Biochemist: The target is a DUF2442 domain-containing protein from Novosphingobium, and the binder is an antibody Fv with a heavy chain (HC) and a light chain (LC), each numbered sequentially from its first residue.
Target sequence: MPNLTFTTAVRKRSQDRYAVEFPGQWEATRYRFFIAGEVLEELGDLEPAIDAETALPVFDDQLGTLLPAADFVWSRSDKLQDEYVITSELLQEFKRDNHSLDEKDSPAEDGKQAF
Starting HC and LC: VH: QVQLPESGPRLVKPSETLSLTCSVSGESINNQFVLWTWIRQHPGKGLEWIGNINYKGTTNYSPSLKTRLTISIDTSKNQFYLRLNSATAADTAVYYCARMEEIYYVGGGSTYAILVWGQGTTVTVSS VL: DIVMTQSPLSLPVTPGEPASISCRSSQSLLVKSGYNYLDWYLQKPGQSPQLLIYLASIRLSGVPDRFSGSGSGTYFTLKISRVEAEDVGVYYCMQTYQLPPTFGQGTKVEIK

In silico complex, binder last:
Amino acid sequence: MPNLTFTTAVRKRSQDRYAVEFPGQWEATRYRFFIAGEVLEELGDLEPAIDAETALPVFDDQLGTLLPAADFVWSRSDKLQDEYVITSELLQEFKRDNHSLDEKDSPAEDGKQAF
Amino acid sequence: QVQLPESGPRLVKPSETLSLTCSVSGESINNQFVLWTWIRQHPGKGLEWIGNINYKGTTNYSPSLKTRLTISIDTSKNQFYLRLNSATAADTAVYYCARMEEIYYVGGGSTYAILVWGQGTTVTVSS
Amino acid sequence: DIVMTQSPLSLPVTPGEPASISCRSSQSLLVKSGYNYLDWYLQKPGQSPQLLIYLASIRLSGVPDRFSGSGSGTYFTLKISRVEAEDVGVYYCMQTYQLPPTFGQGTKVEIK
Repeated sequence: MPNLTFTTAVRKRSQDRYAVEFPGQWEATRYRFFIAGEVLEELGDLEPAIDAETALPVFDDQLGTLLPAADFVWSRSDKLQDEYVITSELLQEFKRDNHSLDEKDSPAEDGKQAF
Repeated sequence: QVQLPESGPRLVKPSETLSLTCSVSGESINNQFVLWTWIRQHPGKGLEWIGNINYKGTTNYSPSLKTRLTISIDTSKNQFYLRLNSATAADTAVYYCARMEEIYYVGGGSTYAILVWGQGTTVTVSS
Repeated sequence: DIVMTQSPLSLPVTPGEPASISCRSSQSLLVKSGYNYLDWYLQKPGQSPQLLIYLASIRLSGVPDRFSGSGSGTYFTLKISRVEAEDVGVYYCMQTYQLPPTFGQGTKVEIK
């Protein structure tokens, strides 16, 4: 069953908070997701405060963790907000609640032709 | 807002090389989530995927064109290119550059879709 | 190569009436997760194509809700519940299940 989708090609360092932001969509509704800068510092083993040139590569390298965490936060919400922030606390909560191996549905192997 | 103007000669003689440039504006071409793509549309016919290139220069080519086809990228100029050798009348078409971007879905998989197209440029191969 | 076959190839419509376009693939586009790698594009007269629907049924943000996609495996349908004048153009399905990605022949929707 289709759920939330993310378009990470348009991710950017946020203008109004210390975060990387990226859009998600459920049905016809768009949502703004933010990865707090503290999360990126922890995942990248970096000193605060990181700029766009540093933050975006960490975000890009960590999608396998960050997108499932964003889905976890959104799925538990009442979906009344259009913005969701993934903090260190929420990431840790996600990790505690998701002890099973990171098994993801395999994309069709043939979808890789669009690389 | 991202734009993808195509440029290059509109008339190509048979046996010569068809060469086009896509100039990417509004975004850095150095984006790992994007496949920079060439698509063409023959007169009175539908769309045909030609090939794509990623930010590192890795390519995929249409099997029917592969022996004549080169796609390249220049990140310093924010451009990617199409070269099709040994042109024939069958290569007459409208050529589009396209931004094929990755869309992730629940379960950790992804697909690609074309959210941005260039305006297209007509190339005629004729003596 | 996966062959994509559209029907009909020409579809004259009266404004306000529904329209339906089908797309068949020569092999299944369904992955284990239950998604189908099938997109729908519209090329309005004099314009470049634009994405309407991806993964067979997901409407791109900003696309009117009169457009809907359905189907699975080898058979897919795009429906327009009430055709408007701005909906005229050529509709294409496209598979991204495997290389090379391939398009259907197009369905020309026009006002009769």
Every structure and every ranking discussed here comes from a structure prediction model; no assay has measured any of this binding. The first variant carries HC L35K, in CDR-H1. What does L35 touch in the parent, and what does lysine do?

Structural biologist: The model doesn't settle on a trustworthy placement for the parent, so no contact can be assigned to L35. The variant scores below the parent, which stays as it was. K35 has no reliable placement either. A plausible reason is that lysine swaps a greasy side chain for a charged one at a position that may need to be buried.

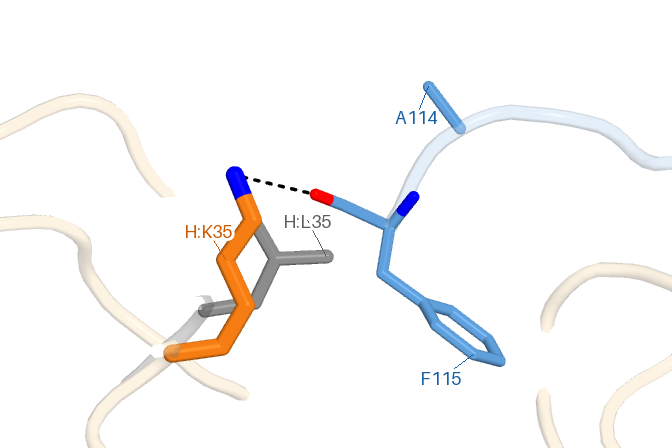
HC L35K near target A114 and F115, with the old side chain in gray, the new one in orange and the target's residues in blue. The close-ups each come from a single predicted structure, whose polar contacts are dashed; only those that persist from model to model count as bonds in the text.

Biochemist: The next variant joins three substitutions: HC G107E in CDR-H3, LC Y54N in the framework and LC Y97H in CDR-L3. The parent still lacks a dependable pose, so the old contacts are unknown. How does the set fare?

Structural biologist: It is inferior by the score, and the parent is kept. The variant's pose is no more dependable, so there are no contacts to explain the drop. With three changes made at once, none can be singled out for blame.

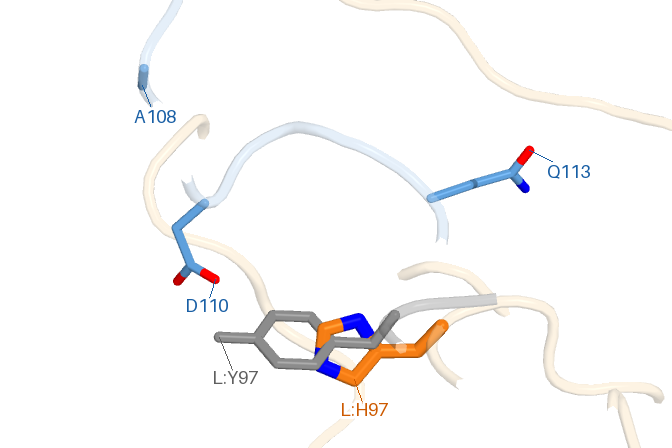
LC Y97H, drawn with target A108, D110 and Q113.

Biochemist: Now HC N52I, in CDR-H2. It replaces a polar side chain with a branched, greasy one. Again, N52 has no contact we can trust. What happens?

Structural biologist: I52 gives a better predicted binder and is carried forward. The odd part is that I52 itself makes no steady contact with the target, although the new parent now has an interface that can be read. The contacts don't explain the gain.

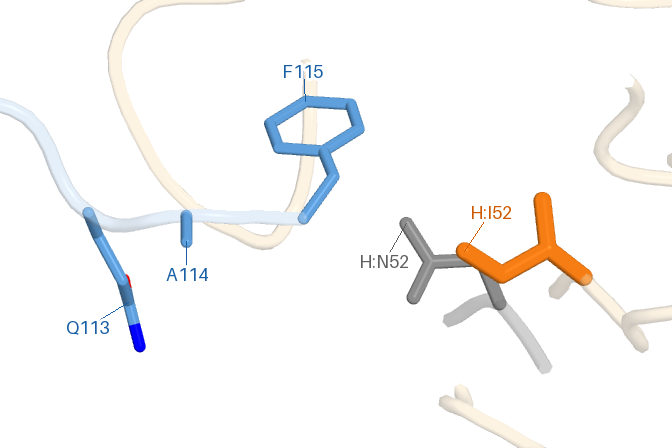
HC N52I, drawn with target Q113, A114 and F115.

Biochemist: With that interface in view, consider HC Y104H in CDR-H3 with LC Y97L and LC P101Y in CDR-L3. HC Y104 sits against target T8, L63 and L67, and its backbone hydrogen-bonds with the backbone of target F6. LC Y97 lies on target G111 and K112, with its side chain bonded to the backbone of G111 and its own backbone paired with that of Q113. LC P101 rests on target F115. Does the trio hold?

Structural biologist: No, predicted affinity is much lower, and the parent is retained. The model loses its confident placement, so none of those contacts can be counted on. One likely factor is that histidine is more polar than tyrosine and suits the leucines at target 63 and 67 less well, but the three effects can't be separated.

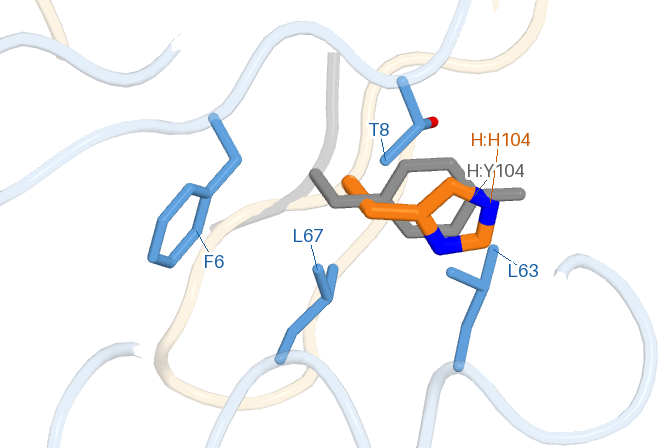
HC Y104H, drawn with target F6, T8, L63 and L67.

Biochemist: Next is HC F33Y in CDR-H1, which adds only a hydroxyl. F33 already touches target T8, A9, R11, D60 and L63. Does the extra group matter?

Structural biologist: The variant scores above the parent and replaces it. Y33 keeps all five contacts and adds a hydrogen bond to target D60. That bond is the likely reason, since a hydroxyl offers the acid a polar partner that phenylalanine lacks. The gain comes despite some lost light-chain contacts: V31 with target E109, Y37 with K112 and S61 with R30.

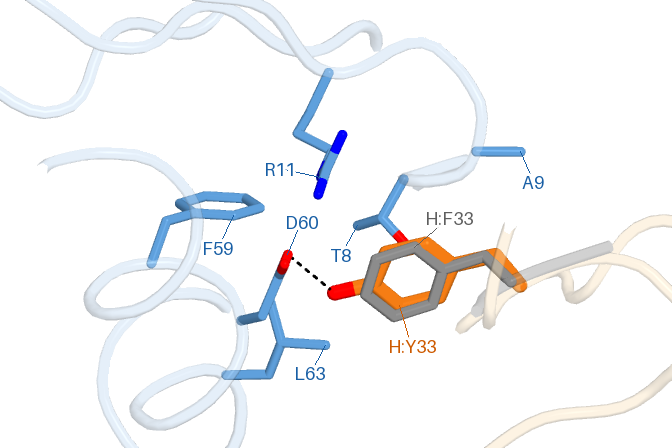
HC F33Y, drawn with target T8, A9, R11, F59, D60 and L63.

Biochemist: What about LC Y54W, at a framework position? Y54 lies against target T5 and hydrogen-bonds to it. Could a larger aromatic ring do more there?

Structural biologist: The model predicts a loss, so Y54 stays. W54 still touches target T5 but no longer hydrogen-bonds to it, which may be the cost. Other contacts shift in both directions. LC V31, Y37 and S61 gain contact with target D110, K112 and R30 respectively, while HC I103 leaves T5 and the backbone of LC S61 gives up its hydrogen bond to Q25.

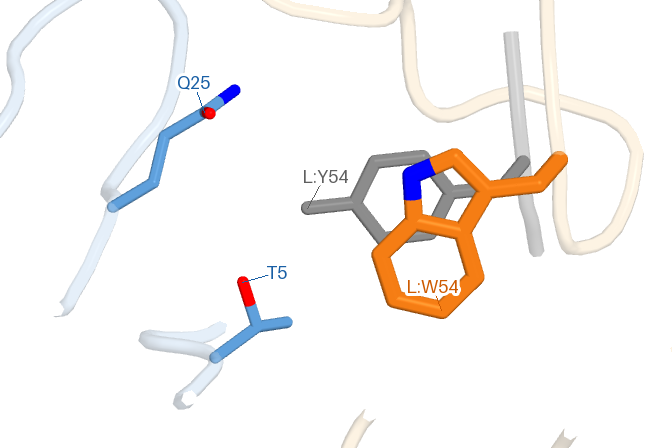
LC Y54W, drawn with target T5 and Q25.

Biochemist: Here is another triple: HC R99S and HC Y112A, both in CDR-H3, with LC I58R in CDR-L2. HC R99 only grazes target A9 and V10, HC Y112 rests on target F115, and LC I58 lightly brushes target N3, T5 and Q25. What does the model make of it?

Structural biologist: It is a far poorer predicted binder, and the parent stands. The confident pose disappears. Cutting Y112 down to alanine removes the ring that met target F115, so that may contribute, but no variant here tests the three changes separately.

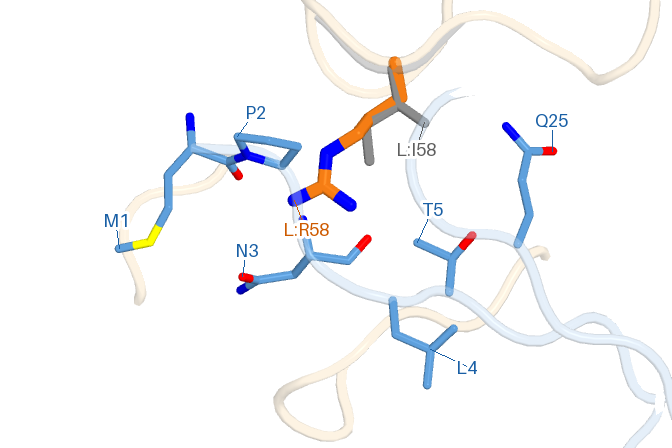
LC I58R, with the variant laid onto the earlier design's pose, beside target M1, P2, N3, L4, T5 and Q25.

Biochemist: Back to HC 104, this time alone: Y104F. The tyrosine sits against target T8, L63 and L67, with its backbone bonded to that of F6. What does losing the hydroxyl do?

Structural biologist: Predicted affinity is higher, and F104 joins the parent. It keeps every contact Y104 had. The old hydroxyl had no hydrogen bond to the target, so a purely greasy ring probably suits the two leucines better. Elsewhere, HC Y105 and the backbone of LC S33 gain hydrogen bonds to target D110, and LC V31 now touches D110 too. LC L99 loses its contact with Q113.

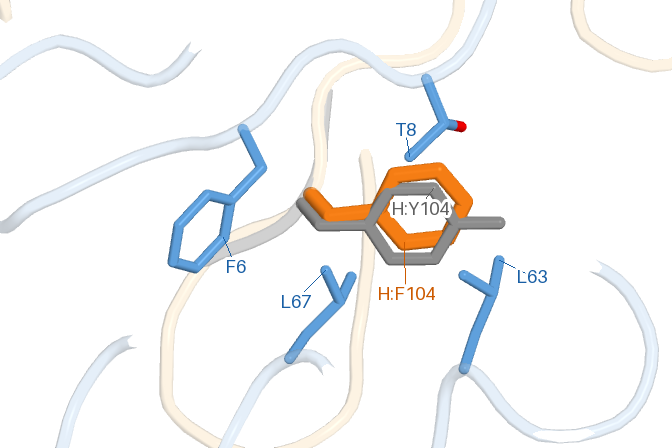
HC Y104F, drawn with target F6, T8, L63 and L67.

Biochemist: Now HC Y33R. In the parent, Y33 hydrogen-bonds to target D60 and also touches T8, A9, R11 and L63. Arginine would bring a positive charge close to that acid. Does it pay off?

Structural biologist: It doesn't: the variant falls far below the parent, which is unchanged. The model no longer finds a placement it trusts, so no salt bridge to target D60 can be claimed. Arginine lacks the aromatic ring that covered several target residues here, and a charge near D60 apparently doesn't make up for it.

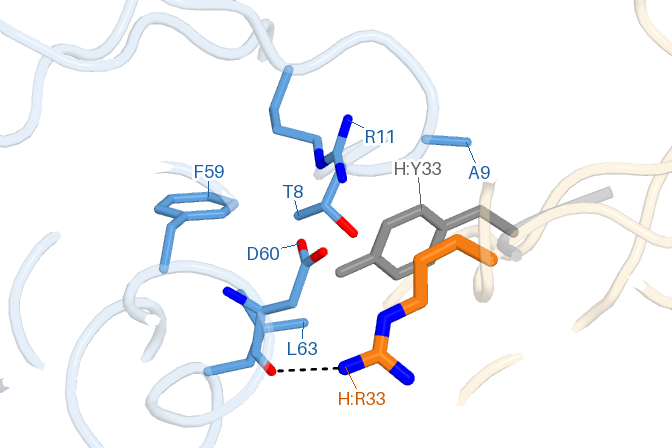
HC Y33R, drawn with target T8, A9, R11, F59, D60 and L63.

Biochemist: Then LC P101V, in CDR-L3. P101 rests on target F115. Can valine take its place?

Structural biologist: The two are about level by the score, so the parent keeps its proline. V101 still touches target F115, and both side chains are small and nonpolar, which probably explains the tie. The backbone of LC T96 loses a hydrogen bond to target K112, without a visible penalty in the ranking.

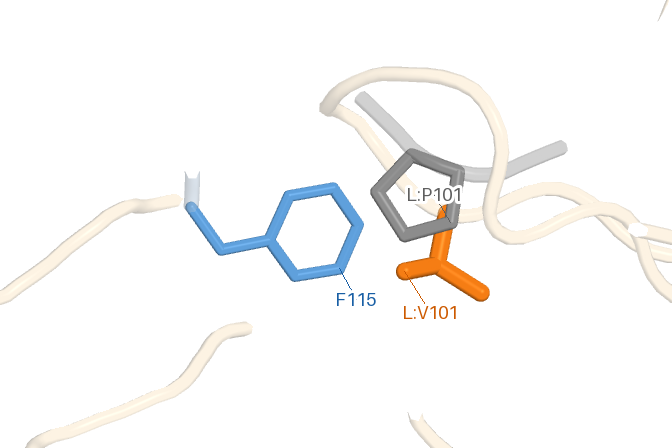
LC P101V, drawn with target F115.

Biochemist: HC 33 again, now Y33W. The tyrosine offers both a ring and a hydrogen bond to target D60. Tryptophan offers a bigger ring. Which does the model prefer?

Structural biologist: Tyrosine. The tryptophan variant is inferior by the score and is dropped. W33 still meets target T8, A9, D60 and L63, but it loses R11 and the hydrogen bond to D60. Neighboring HC Q32 also comes away from D60. The missing bond is the simplest explanation, and it agrees with the earlier gain from phenylalanine to tyrosine.

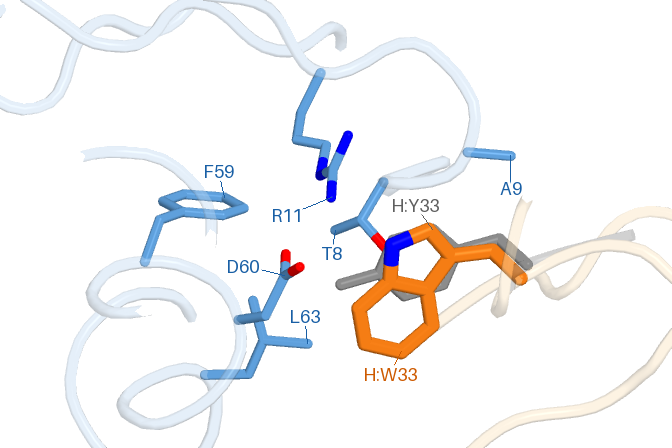
HC Y33W, drawn with target T8, A9, R11, F59, D60 and L63.

Biochemist: Next, HC F104M swaps the ring for a flexible, greasy chain. F104 touches target T8, L63 and L67, and its backbone bonds with that of F6. Is greasiness enough?

Structural biologist: Not according to the model, which predicts a loss, so F104 remains. M104 reproduces all the listed contacts, and LC Y35 even gains a hydrogen bond to the backbone of target N3. The contact list therefore doesn't account for the drop. Perhaps a rigid aromatic ring fills this site better than a flexible chain.

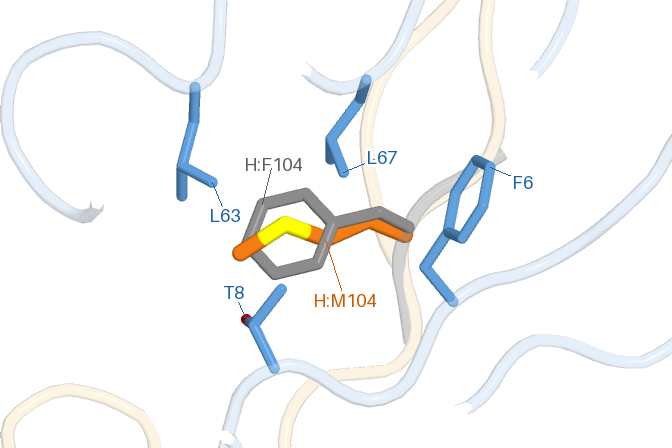
HC F104M, drawn with target F6, T8, L63 and L67.

Biochemist: On the light chain, S61L in CDR-L2 trades a small polar residue for a larger greasy one. S61 touches target Q25 and R30, and its backbone hydrogen-bonds to Q25. What follows?

Structural biologist: A predicted gain, so L61 enters the parent. The leucine reaches target Q25, A28, T29 and R30, though the backbone bond to Q25 is gone. LC Y54 picks up a hydrogen bond to Q25. The longer side chain probably helps by covering more of the target.

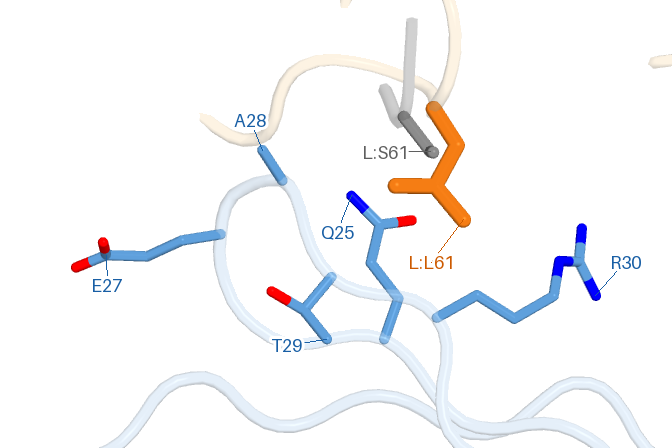
LC S61L, drawn with target Q25, E27, A28, T29 and R30.

Biochemist: Another set of three: HC Q32K in CDR-H1, LC L60R in CDR-L2 and LC Y97W in CDR-L3. HC Q32 touches target D60 and hydrogen-bonds to it. LC L60 only skims Q25. LC Y97 sits on K112, with its side chain bonded to the backbone of G111. Where does this variant land?

Structural biologist: It is superior by the score, and all three substitutions are carried forward. K32 still touches target D60 but has no hydrogen bond to it, and R60 skims Q25 much as leucine did. W97 changes most: it spans D110, G111 and K112, keeps its bond to the backbone of G111, and pairs backbone to backbone with Q113. Its broad ring is a likely contributor, though the set doesn't prove it. Elsewhere, HC G107 pairs with target D105 through the backbones, LC S33 hydrogen-bonds to D105, and LC V31 touches P107.

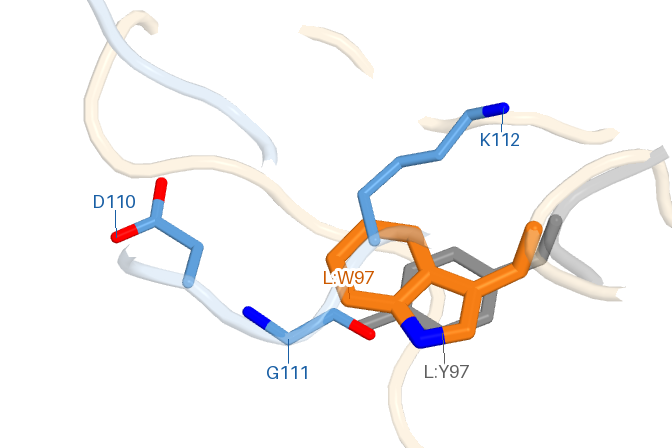
LC Y97W, drawn with target D110, G111 and K112.

Biochemist: That leaves the share owed to HC 32 unclear. HC K32Q puts glutamine back while keeping the other two changes. K32 touches target D60. Does the reversal cost anything?

Structural biologist: The ranking is about the same, so the parent keeps K32. Q32 regains its hydrogen bond to target D60 and still lies against it. Either side chain seems able to face the acid. The previous gain therefore probably doesn't depend on lysine, which leaves L60R, Y97W or the two together.

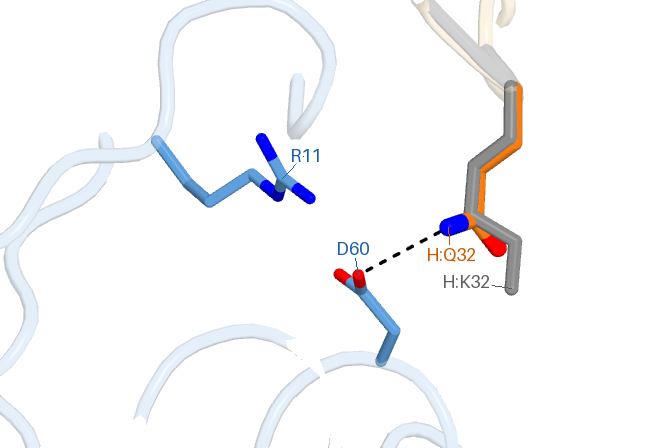
HC K32Q, drawn with target R11 and D60.

Biochemist: So which design ranks best overall, and how does it compare with the start?

Structural biologist: It is the parent that K32Q was compared with. It carries HC N52I, F33Y, Y104F and Q32K, with LC S61L, L60R and Y97W. Its predicted affinity is far higher than the start's, and its modelled interface is confident.
Best-ranked HC and LC: VH: QVQLPESGPRLVKPSETLSLTCSVSGESINNKYVLWTWIRQHPGKGLEWIGIINYKGTTNYSPSLKTRLTISIDTSKNQFYLRLNSATAADTAVYYCARMEEIFYVGGGSTYAILVWGQGTTVTVSS VL: DIVMTQSPLSLPVTPGEPASISCRSSQSLLVKSGYNYLDWYLQKPGQSPQLLIYLASIRRLGVPDRFSGSGSGTYFTLKISRVEAEDVGVYYCMQTWQLPPTFGQGTKVEIK

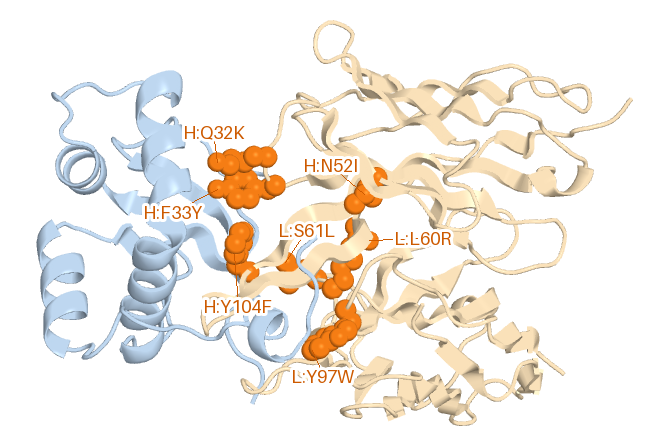
The whole final complex, with the target in pale blue, the binder in pale orange and the side chains that differ from the start as orange spheres.

Biochemist: What does this target want from a binder, then?

Structural biologist: The predictions favor an aromatic ring with a hydroxyl at HC 33, where tyrosine meets target D60 and its neighbors. Phenylalanine and tryptophan rank lower, and arginine much lower. At HC 104, beside target L63 and L67, they favor phenylalanine over tyrosine and methionine; histidine appeared only in a triple that failed badly.

Biochemist: And the light chain?

Structural biologist: Tyrosine is preferred to tryptophan at LC 54, where it can hydrogen-bond to target T5 and Q25. Leucine is preferred to serine at LC 61, along target Q25 to R30. A broad aromatic looks promising at LC 97, over target D110 to K112, but tryptophan was tried there only alongside other changes.

Biochemist: What about target F115, at the end of the chain?

Structural biologist: It sits among mostly greasy side chains: HC L35, M100 and Y112, with LC L99 and P101. The predictions disfavor lysine at HC 35, and valine does as well as proline at LC 101. Trimming HC Y112 looks risky, but that rests on a combined variant. HC 32 tolerates lysine or glutamine facing target D60. Isoleucine at HC 52 is favored for reasons the contacts don't show. Overall, the model warns against putting charge where a ring or greasy side chain does the work, and against assuming that a bigger ring is better.